Substitutions in a nanobody against a transcobalamin-like domain

The target is a transcobalamin-like C-terminal domain-containing protein from Lactobacillaceae: MLKRKTLPVLLMSVFLLTGCSTQANSDHKSAKPSSVTVTYRLKNGHKTLGTKKVHVKKGAKVITGLRKAWPVKVKKGIVTAIDGRQQNEKQNKYWMYTVNGKSAKKGVEQQKVSDQGHVVFTLQKTQQ

The starting nanobody, numbered sequentially along its chain, is: QVQLVESGGGSVQAGGSLRLSCVASGDISRLFRLGWFRQAPGKEREGVAALMLFPGKPYYADSVKGRFTVSLDNAKNTVYLQMNSLKPEDTALYYCAAARFPGPRYYNPDEWAYWGQGTQVTVSA

Predicted starting complex, target first:
Amino acid sequence: MLKRKTLPVLLMSVFLLTGCSTQANSDHKSAKPSSVTVTYRLKNGHKTLGTKKVHVKKGAKVITGLRKAWPVKVKKGIVTAIDGRQQNEKQNKYWMYTVNGKSAKKGVEQQKVSDQGHVVFTLQKTQQ
Amino acid sequence: QVQLVESGGGSVQAGGSLRLSCVASGDISRLFRLGWFRQAPGKEREGVAALMLFPGKPYYADSVKGRFTVSLDNAKNTVYLQMNSLKPEDTALYYCAAARFPGPRYYNPDEWAYWGQGTQVTVSA
């Protein structure tokens, strides 16, 4: 009778469940039917600073996934800082972005993302 | 959406002056830049002047630097192009343009989302 109460708690809960449960929960909960996966890349000039995959609702705007990837400051619809890296108006350096390799024509609050889309934010000088 | 309406075009003799106006209306609170482009017959549209609204920094094409001045009246939502010492090669249809974001090439027309219909400037020799 004592064997039934001690055996399940000690043998099963500690060593068998930790690895499998943690791995299963992290990957599969992110894939909802209305969810899309978007890759965000952060650059300073030509240097890649980081790349992250995020999950957002279908029809989400660029700003939504960006804020999931990094801390972001926005002023009047303009991204002024990403991950603590500020734009510099005196040096004509701004956060610019592309969607699927094309220069964005809309602001980050209006531009939608697509499933398997690629959004690249680059801190760089604007030039002629 | 954003609407841009140019005015102030006309005919002048070489050495004369004109001031173009562009009134912006609609959802203009999140515009990042305003600018002027021109297109002469048989030529591609080219950048003339650009104004970054944040912090209000102007840029000029080399061919107009020192002769043209871009400015903004925030109260009237109007961007101006003052054109002095006009030359026959300044003859073109002048367009106002706007965008909501910075881009890598500020004289690339493909980086500008909103356009006026243009105002004609004709400079006779």
């Amino acid at each position: 009778m004592l064997k039934r109460k001690t055996l399940p708690v000690l043998l099963m809960s500690v060593f068998l469940l930790t690895g499998c449960s943690t791995q299963a929960n992290s990957d599969h909960k992110s894939a909802k039917p209305s969810s899309v996966t978007v890759t965000y890349r952060l650059k300073n000039g030509h240097k890649t600073l980081g790349t992250k995959k995020v999950h957002v609702k279908k029809g989400a705007k660029v700003i939504t996934g960006l804020r999931k990837a990094w801390p972001v400051k926005v002023k009047k619809g303009i991204v002024t800082a990403i991950d603590g890296r500020q734009q510099n108006e005196k040096q004509n350096k701004y956060w610019m972005y592309t969607v699927n390799g094309k220069s964005a024509k809309k602001g980050v609050e209006q531009q939608k993302v697509s499933d398997q889309g690629h959004v690249v934010f680059t801190l760089q000088k604007t030039q002629q | 959406q954003v609407q841009l309406v140019e005015s102030g075009g006309g005919s002048v003799q070489a050495g004369g002056s004109l001031r173009l106006s562009c009134v912006a209306s609609g959802d203009i609170s999140r515009l990042f830049r305003l600018g002027w482009f021109r297109q002469a017959p048989g030529k591609e549209r080219e950048g003339v002047a650009a104004l970054m609204l944040f912090p209000g920094k102007p840029y000029y094409a080399d061919s107009v630097k020192g002769r043209f001045t871009v400015s903004l009246d925030n109260a009237k939502n109007t961007v101006y192009l003052q054109m002095n010492s006009l030359k026959p090669e300044d003859t073109a249809l002048y367009y106002c343009a706007a965008a909501r974001f910075p881009g890598p090439r500020y004289y690339n027309p493909d980086e500008w989302a909103y356009w006026g219909q243009g105002t004609q400037v004709t400079v006779s020799a």

In the starting model, the binder's CDR1 meets target Lys76 to Ile78, Tyr94 and Glu109, and CDR2 meets target Glu89, Asn92 and Tyr94. CDR3 runs across target Tyr94, Met96, Ala104, Lys105 and the C-terminal tail, Thr126 to Gln128. All structures and effects here are computed, and none is confirmed by experiment. Each design is made from the running best and compared with it.

The first design makes Y107P in CDR3, where the tyrosine rests against target Gln128. Taken on its own, Y107P is predicted to strongly disfavor binding, and it is dropped. The variant has no reliable pose, so its contacts are unknown. Proline may distort the loop beside the target's tail.

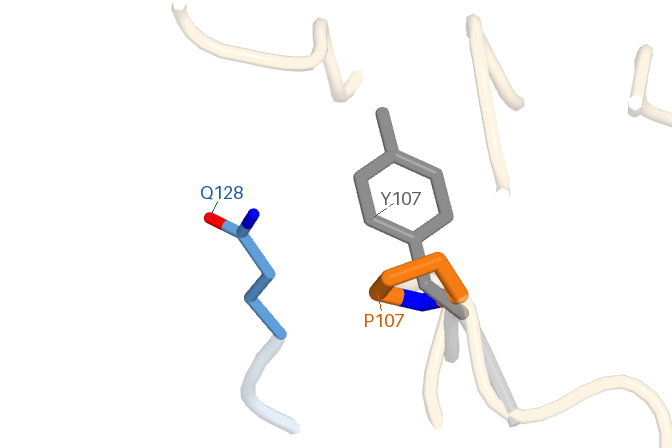
Y107P overlaid on the earlier pose, with the old side chain gray, the new one orange and target Gln128 blue. Only one of the repeated predictions is pictured each time, with dashes for its possible hydrogen bonds; only those that persist from model to model count as bonds in the text.

The next design pairs R100G with Y107F. Binder Arg100 only grazes target Ile78, Gly107 and Gln110, while Tyr107 lies against target Gln128. Introducing the pair greatly increases predicted affinity, and both are carried forward. Gly100 makes a backbone-to-backbone hydrogen bond with target Lys105, and Phe107 keeps the tail contact. Binder Phe101 gains target Ile78 and Val79, and binder Asp27 bonds to target Gln110, while Arg30 loses target Gly77 and Pro102 loses target Met96. Glycine may let CDR3 settle closer, though neither substitution can be credited alone.

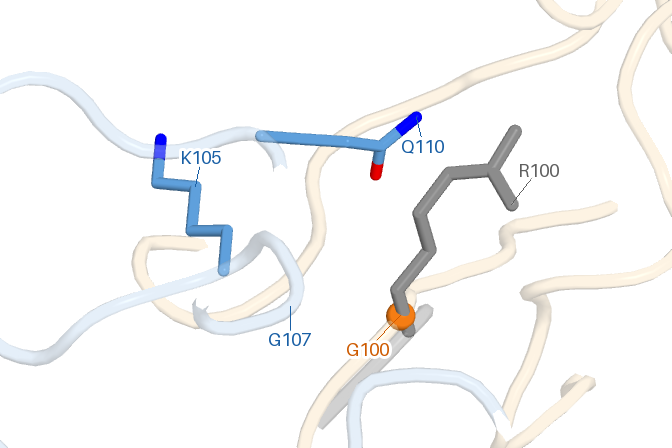
R100G with target Lys105, Gly107 and Gln110.

S29N and F101L come together. In CDR1, Ser29 brushes target Lys76. In CDR3, Phe101 sits in a pocket of target Ile78, Val79, Trp95 to Tyr97 and Lys106 to Val108. Predicted affinity for the pair is essentially unaltered, and the running best stands. Asn29 has no stable partner, and Leu101 touches target Tyr97 and Ala104 to Lys106. The contacts do not explain why leaving so much of the pocket costs so little.

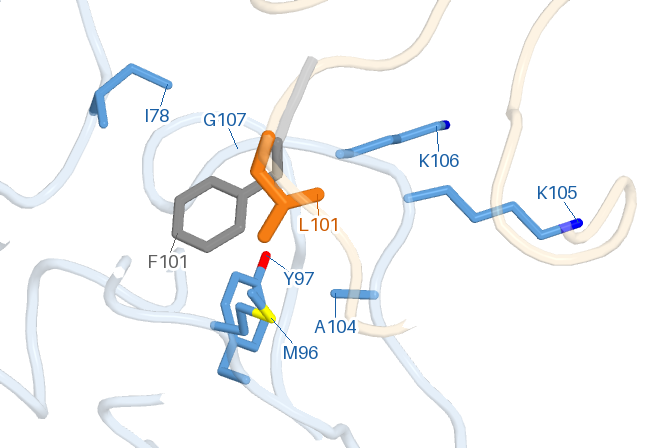
F101L with target Ile78, Met96, Tyr97 and Ala104 to Gly107.

G103P replaces a CDR3 glycine whose backbone hydrogen-bonds to target Thr126. By itself, G103P appears to favor binding in the model, and it joins the running best. Pro103 keeps that bond, and binder Arg105 shifts its hydrogen bond from the backbone of target Gln128 to Gln127. Proline probably stiffens the loop in a shape that already fits.

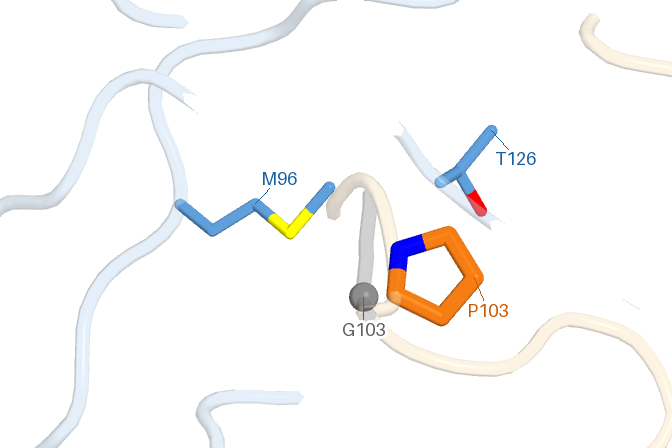
G103P with target Met96 and Thr126.

F101Y adds a hydroxyl to the ring lying among target Ile78, Trp95 to Tyr97 and Lys106 to Val108. Introducing it raises predicted affinity, and it is kept. Tyr101 retains most of that packing, adds target Ala104 and Lys105, and hydrogen-bonds to the backbone of target Val79 and Trp95, although binder Phe54 loses target Ile78. The hydroxyl likely satisfies polar backbone groups that phenylalanine cannot.

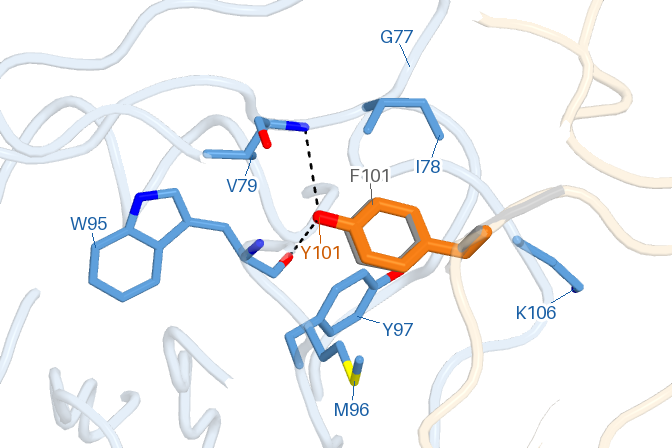
F101Y with target Gly77 to Val79, Trp95 to Tyr97 and Lys106.

G100I puts a branched side chain where the binder's backbone pairs with that of target Lys105. Predicted affinity is severely compromised, so glycine stays. Ile100 loses the bond and only skims target Ile78, Lys105, Gly107 and Gln110, while neighboring Tyr101 loses target Met96 and Lys105. Like arginine before it, isoleucine seems too bulky to let the backbones meet.

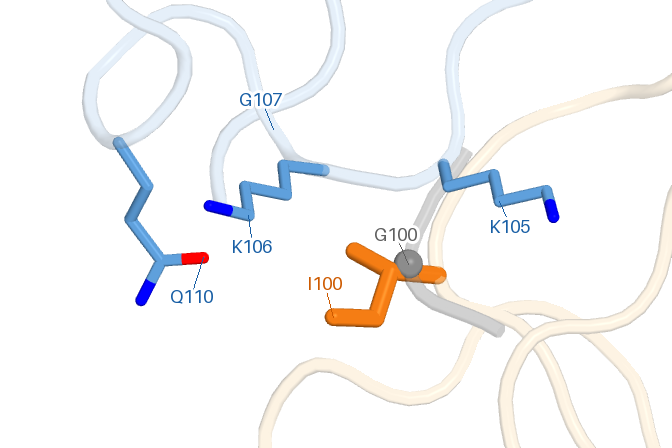
G100I with target Lys105 to Gly107 and Gln110.

R105S shortens a CDR3 residue that hydrogen-bonds to target Gln127 and leans on Gln128. Alone, it is predicted to disfavor binding and is set aside. Ser105 touches only Gln127, without the bond. Binder Tyr106 gains a bond to target Asn92 as Lys57 loses its own, and contacts with target Glu89 and Lys105 also lapse. Serine may be too small to cover the tail.

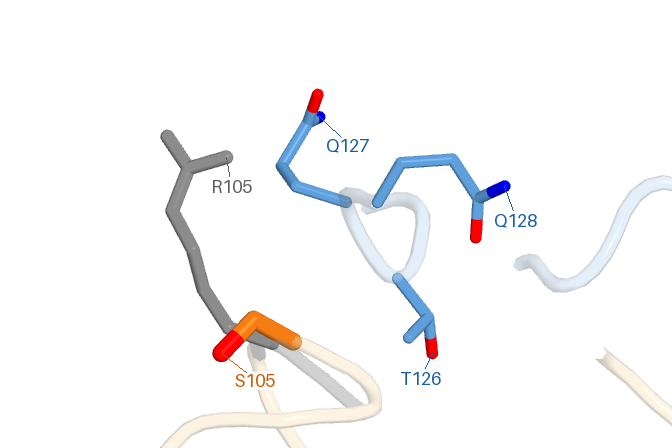
R105S with target Thr126, Gln127 and Gln128.

Y101M replaces the ring that fills the pocket and bonds to target Val79 and Trp95. Introducing methionine lowers predicted affinity, and tyrosine stays. Met101 still touches target Tyr97 and Ala104 to Gly107, but loses Ile78, Trp95, Met96 and the hydrogen bonds. Since phenylalanine also trails tyrosine, the missing hydroxyl is a plausible cause.

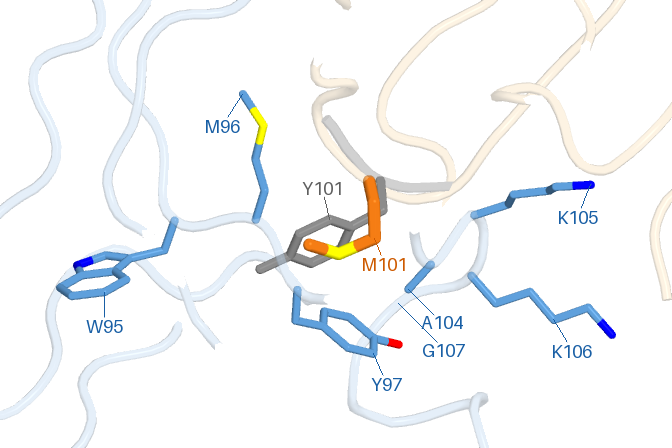
Y101M with target Trp95 to Tyr97 and Ala104 to Gly107.

In CDR2, P55F changes a proline resting on target Glu89. Modelled affinity for P55F is compromised, and the running best is unchanged. Phe55 keeps Glu89 and adds target Tyr94, so the contacts do not account for the loss. Proline may help shape this turn.

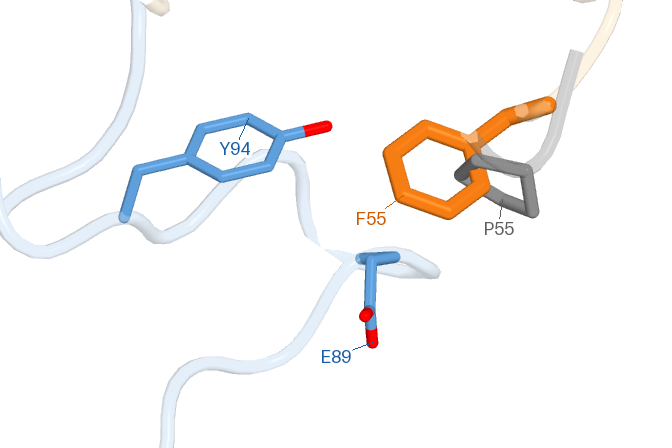
P55F with target Glu89 and Tyr94.

In CDR1, R30K swaps an arginine that forms a salt bridge with target Glu109 and touches Gln110. Taken on its own, R30K appears roughly binding-neutral in the model and is not adopted. Lys30 keeps Gln110 but lacks the salt bridge, which suggests that the bridge contributes little.

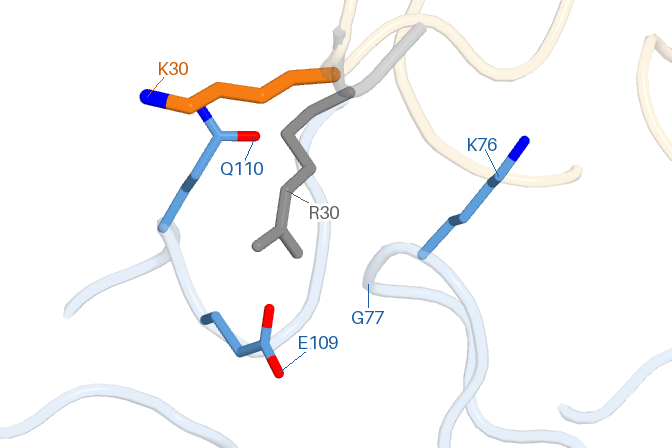
R30K with target Lys76, Gly77, Glu109 and Gln110.

M52P alters a CDR2 residue in only glancing contact with target Tyr94 and Thr126. Introducing it sharply decreases predicted affinity, and it is discarded. Pro52 makes no lasting contact, and the interface shifts. Despite some gains elsewhere, binder Lys57 loses its bond to target Asn92, Tyr101 loses target Lys105, and Tyr106 loses target Gln128. Proline, which lacks an amide hydrogen, may disrupt the strand that supports CDR2.

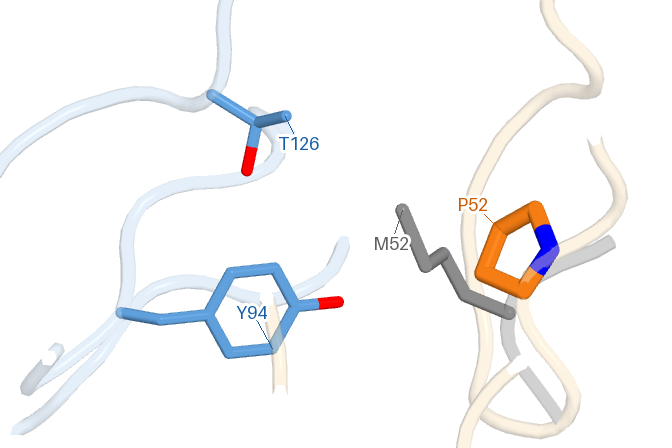
M52P with target Tyr94 and Thr126.

P102K and Y106F are combined in CDR3. Pro102 sits against target Ile78 and Tyr94, and Tyr106 lines target Thr126 to Gln128, pairing backbones with Gln127. Predicted affinity for the pair is badly compromised, and neither is kept. The model finds no dependable placement for this binder. A charge on the hydrophobic patch could be responsible, but its effect cannot be separated from that of the lost hydroxyl.

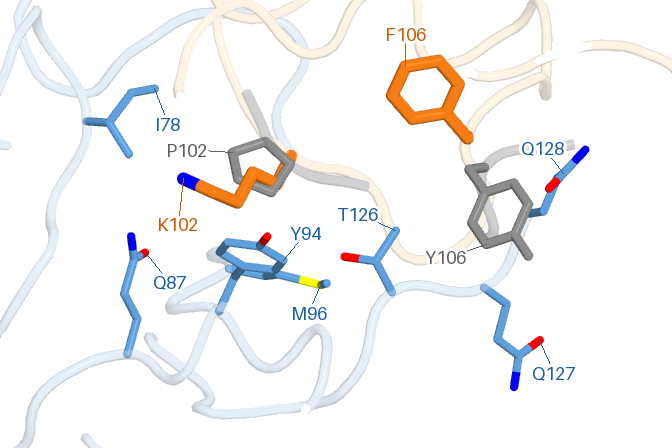
P102K and Y106F with target Ile78, Tyr94, Met96 and Thr126 to Gln128.

R30H revisits the arginine that bridges to target Glu109 and touches Gln110. On its own, it is predicted to be about neutral, and arginine stays. Like lysine, His30 retains only Gln110, again suggesting that the salt bridge is dispensable.

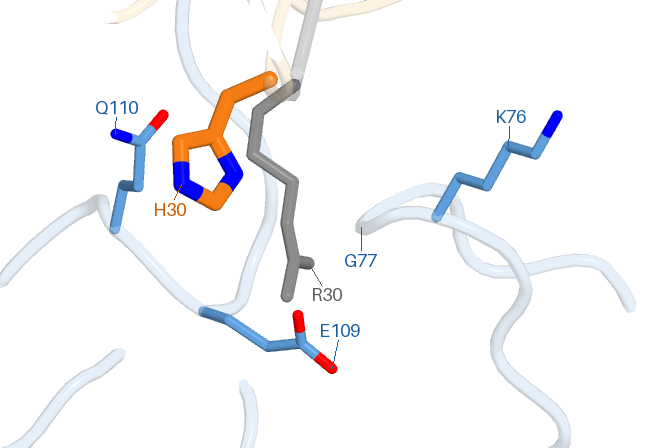
R30H with target Lys76, Gly77, Glu109 and Gln110.

R105Y puts a ring in place of the arginine that bonds to target Gln127 and touches Gln128. Introducing it leaves predicted affinity about unchanged, and it is not carried forward. Tyr105 lies against both glutamines without the hydrogen bond. Read alongside serine, this suggests that reach along the tail matters more than charge or that bond.

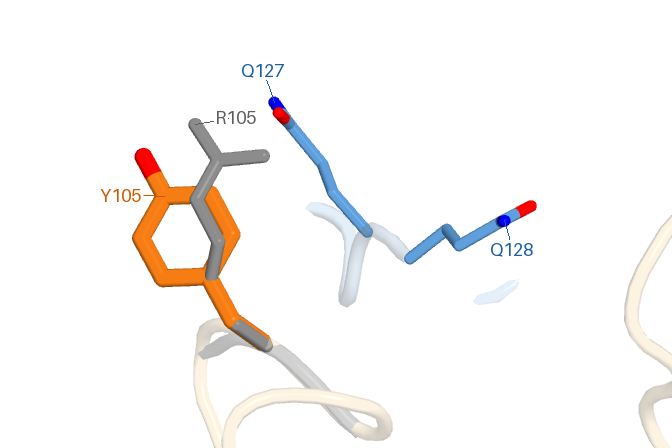
R105Y with target Gln127 and Gln128.

Y101R brings a charge to the position where tyrosine fills the pocket and bonds to target Val79 and Trp95. Predicted affinity is heavily compromised, and the substitution is dropped. Arg101 bonds to the backbone of target Ala104 and touches only Ala104 and Lys105. Binder Gly100 and Ala113 lose target Lys105, and Pro104 loses target Ser103. A largely nonpolar pocket edged with lysines probably suits a cation poorly.

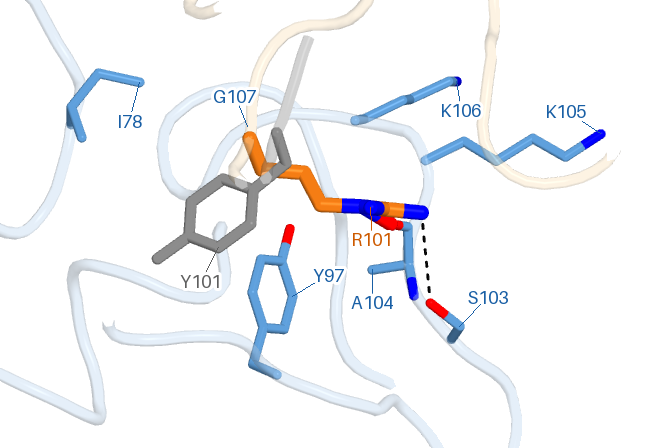
Y101R with target Ile78, Tyr97 and Ser103 to Gly107.

The best design overall carries R100G, F101Y, G103P and Y107F. Its interface is confidently modelled, and it is predicted to bind far better than the start: QVQLVESGGGSVQAGGSLRLSCVASGDISRLFRLGWFRQAPGKEREGVAALMLFPGKPYYADSVKGRFTVSLDNAKNTVYLQMNSLKPEDTALYYCAAAGYPPPRYFNPDEWAYWGQGTQVTVSA

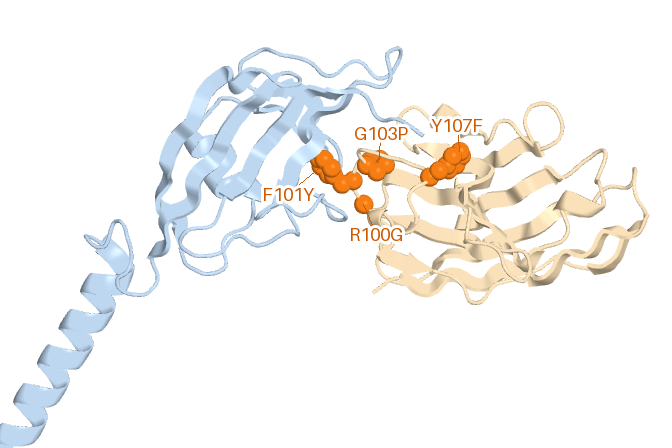
The final complex, with the target pale blue, the binder pale orange and the side chains changed from the start as orange spheres.

The predictions favor a binder whose CDR3 carries the interface. They prefer glycine at 100 to meet the backbone of target Lys105, tyrosine at 101 to fill the pocket and bond to target Val79 and Trp95, and proline at 103 beside target Thr126. Along the target's tail, they favor a large side chain at 105, and the best design keeps aromatic rings at 106 and 107, as well as Pro102 against target Ile78 and Tyr94. Binder position 30 accepts arginine, lysine or histidine. The predictions argue against bulk at 100, methionine and especially arginine at 101, serine at 105, phenylalanine at 55, proline at 52 or 107, and P102K combined with Y106F.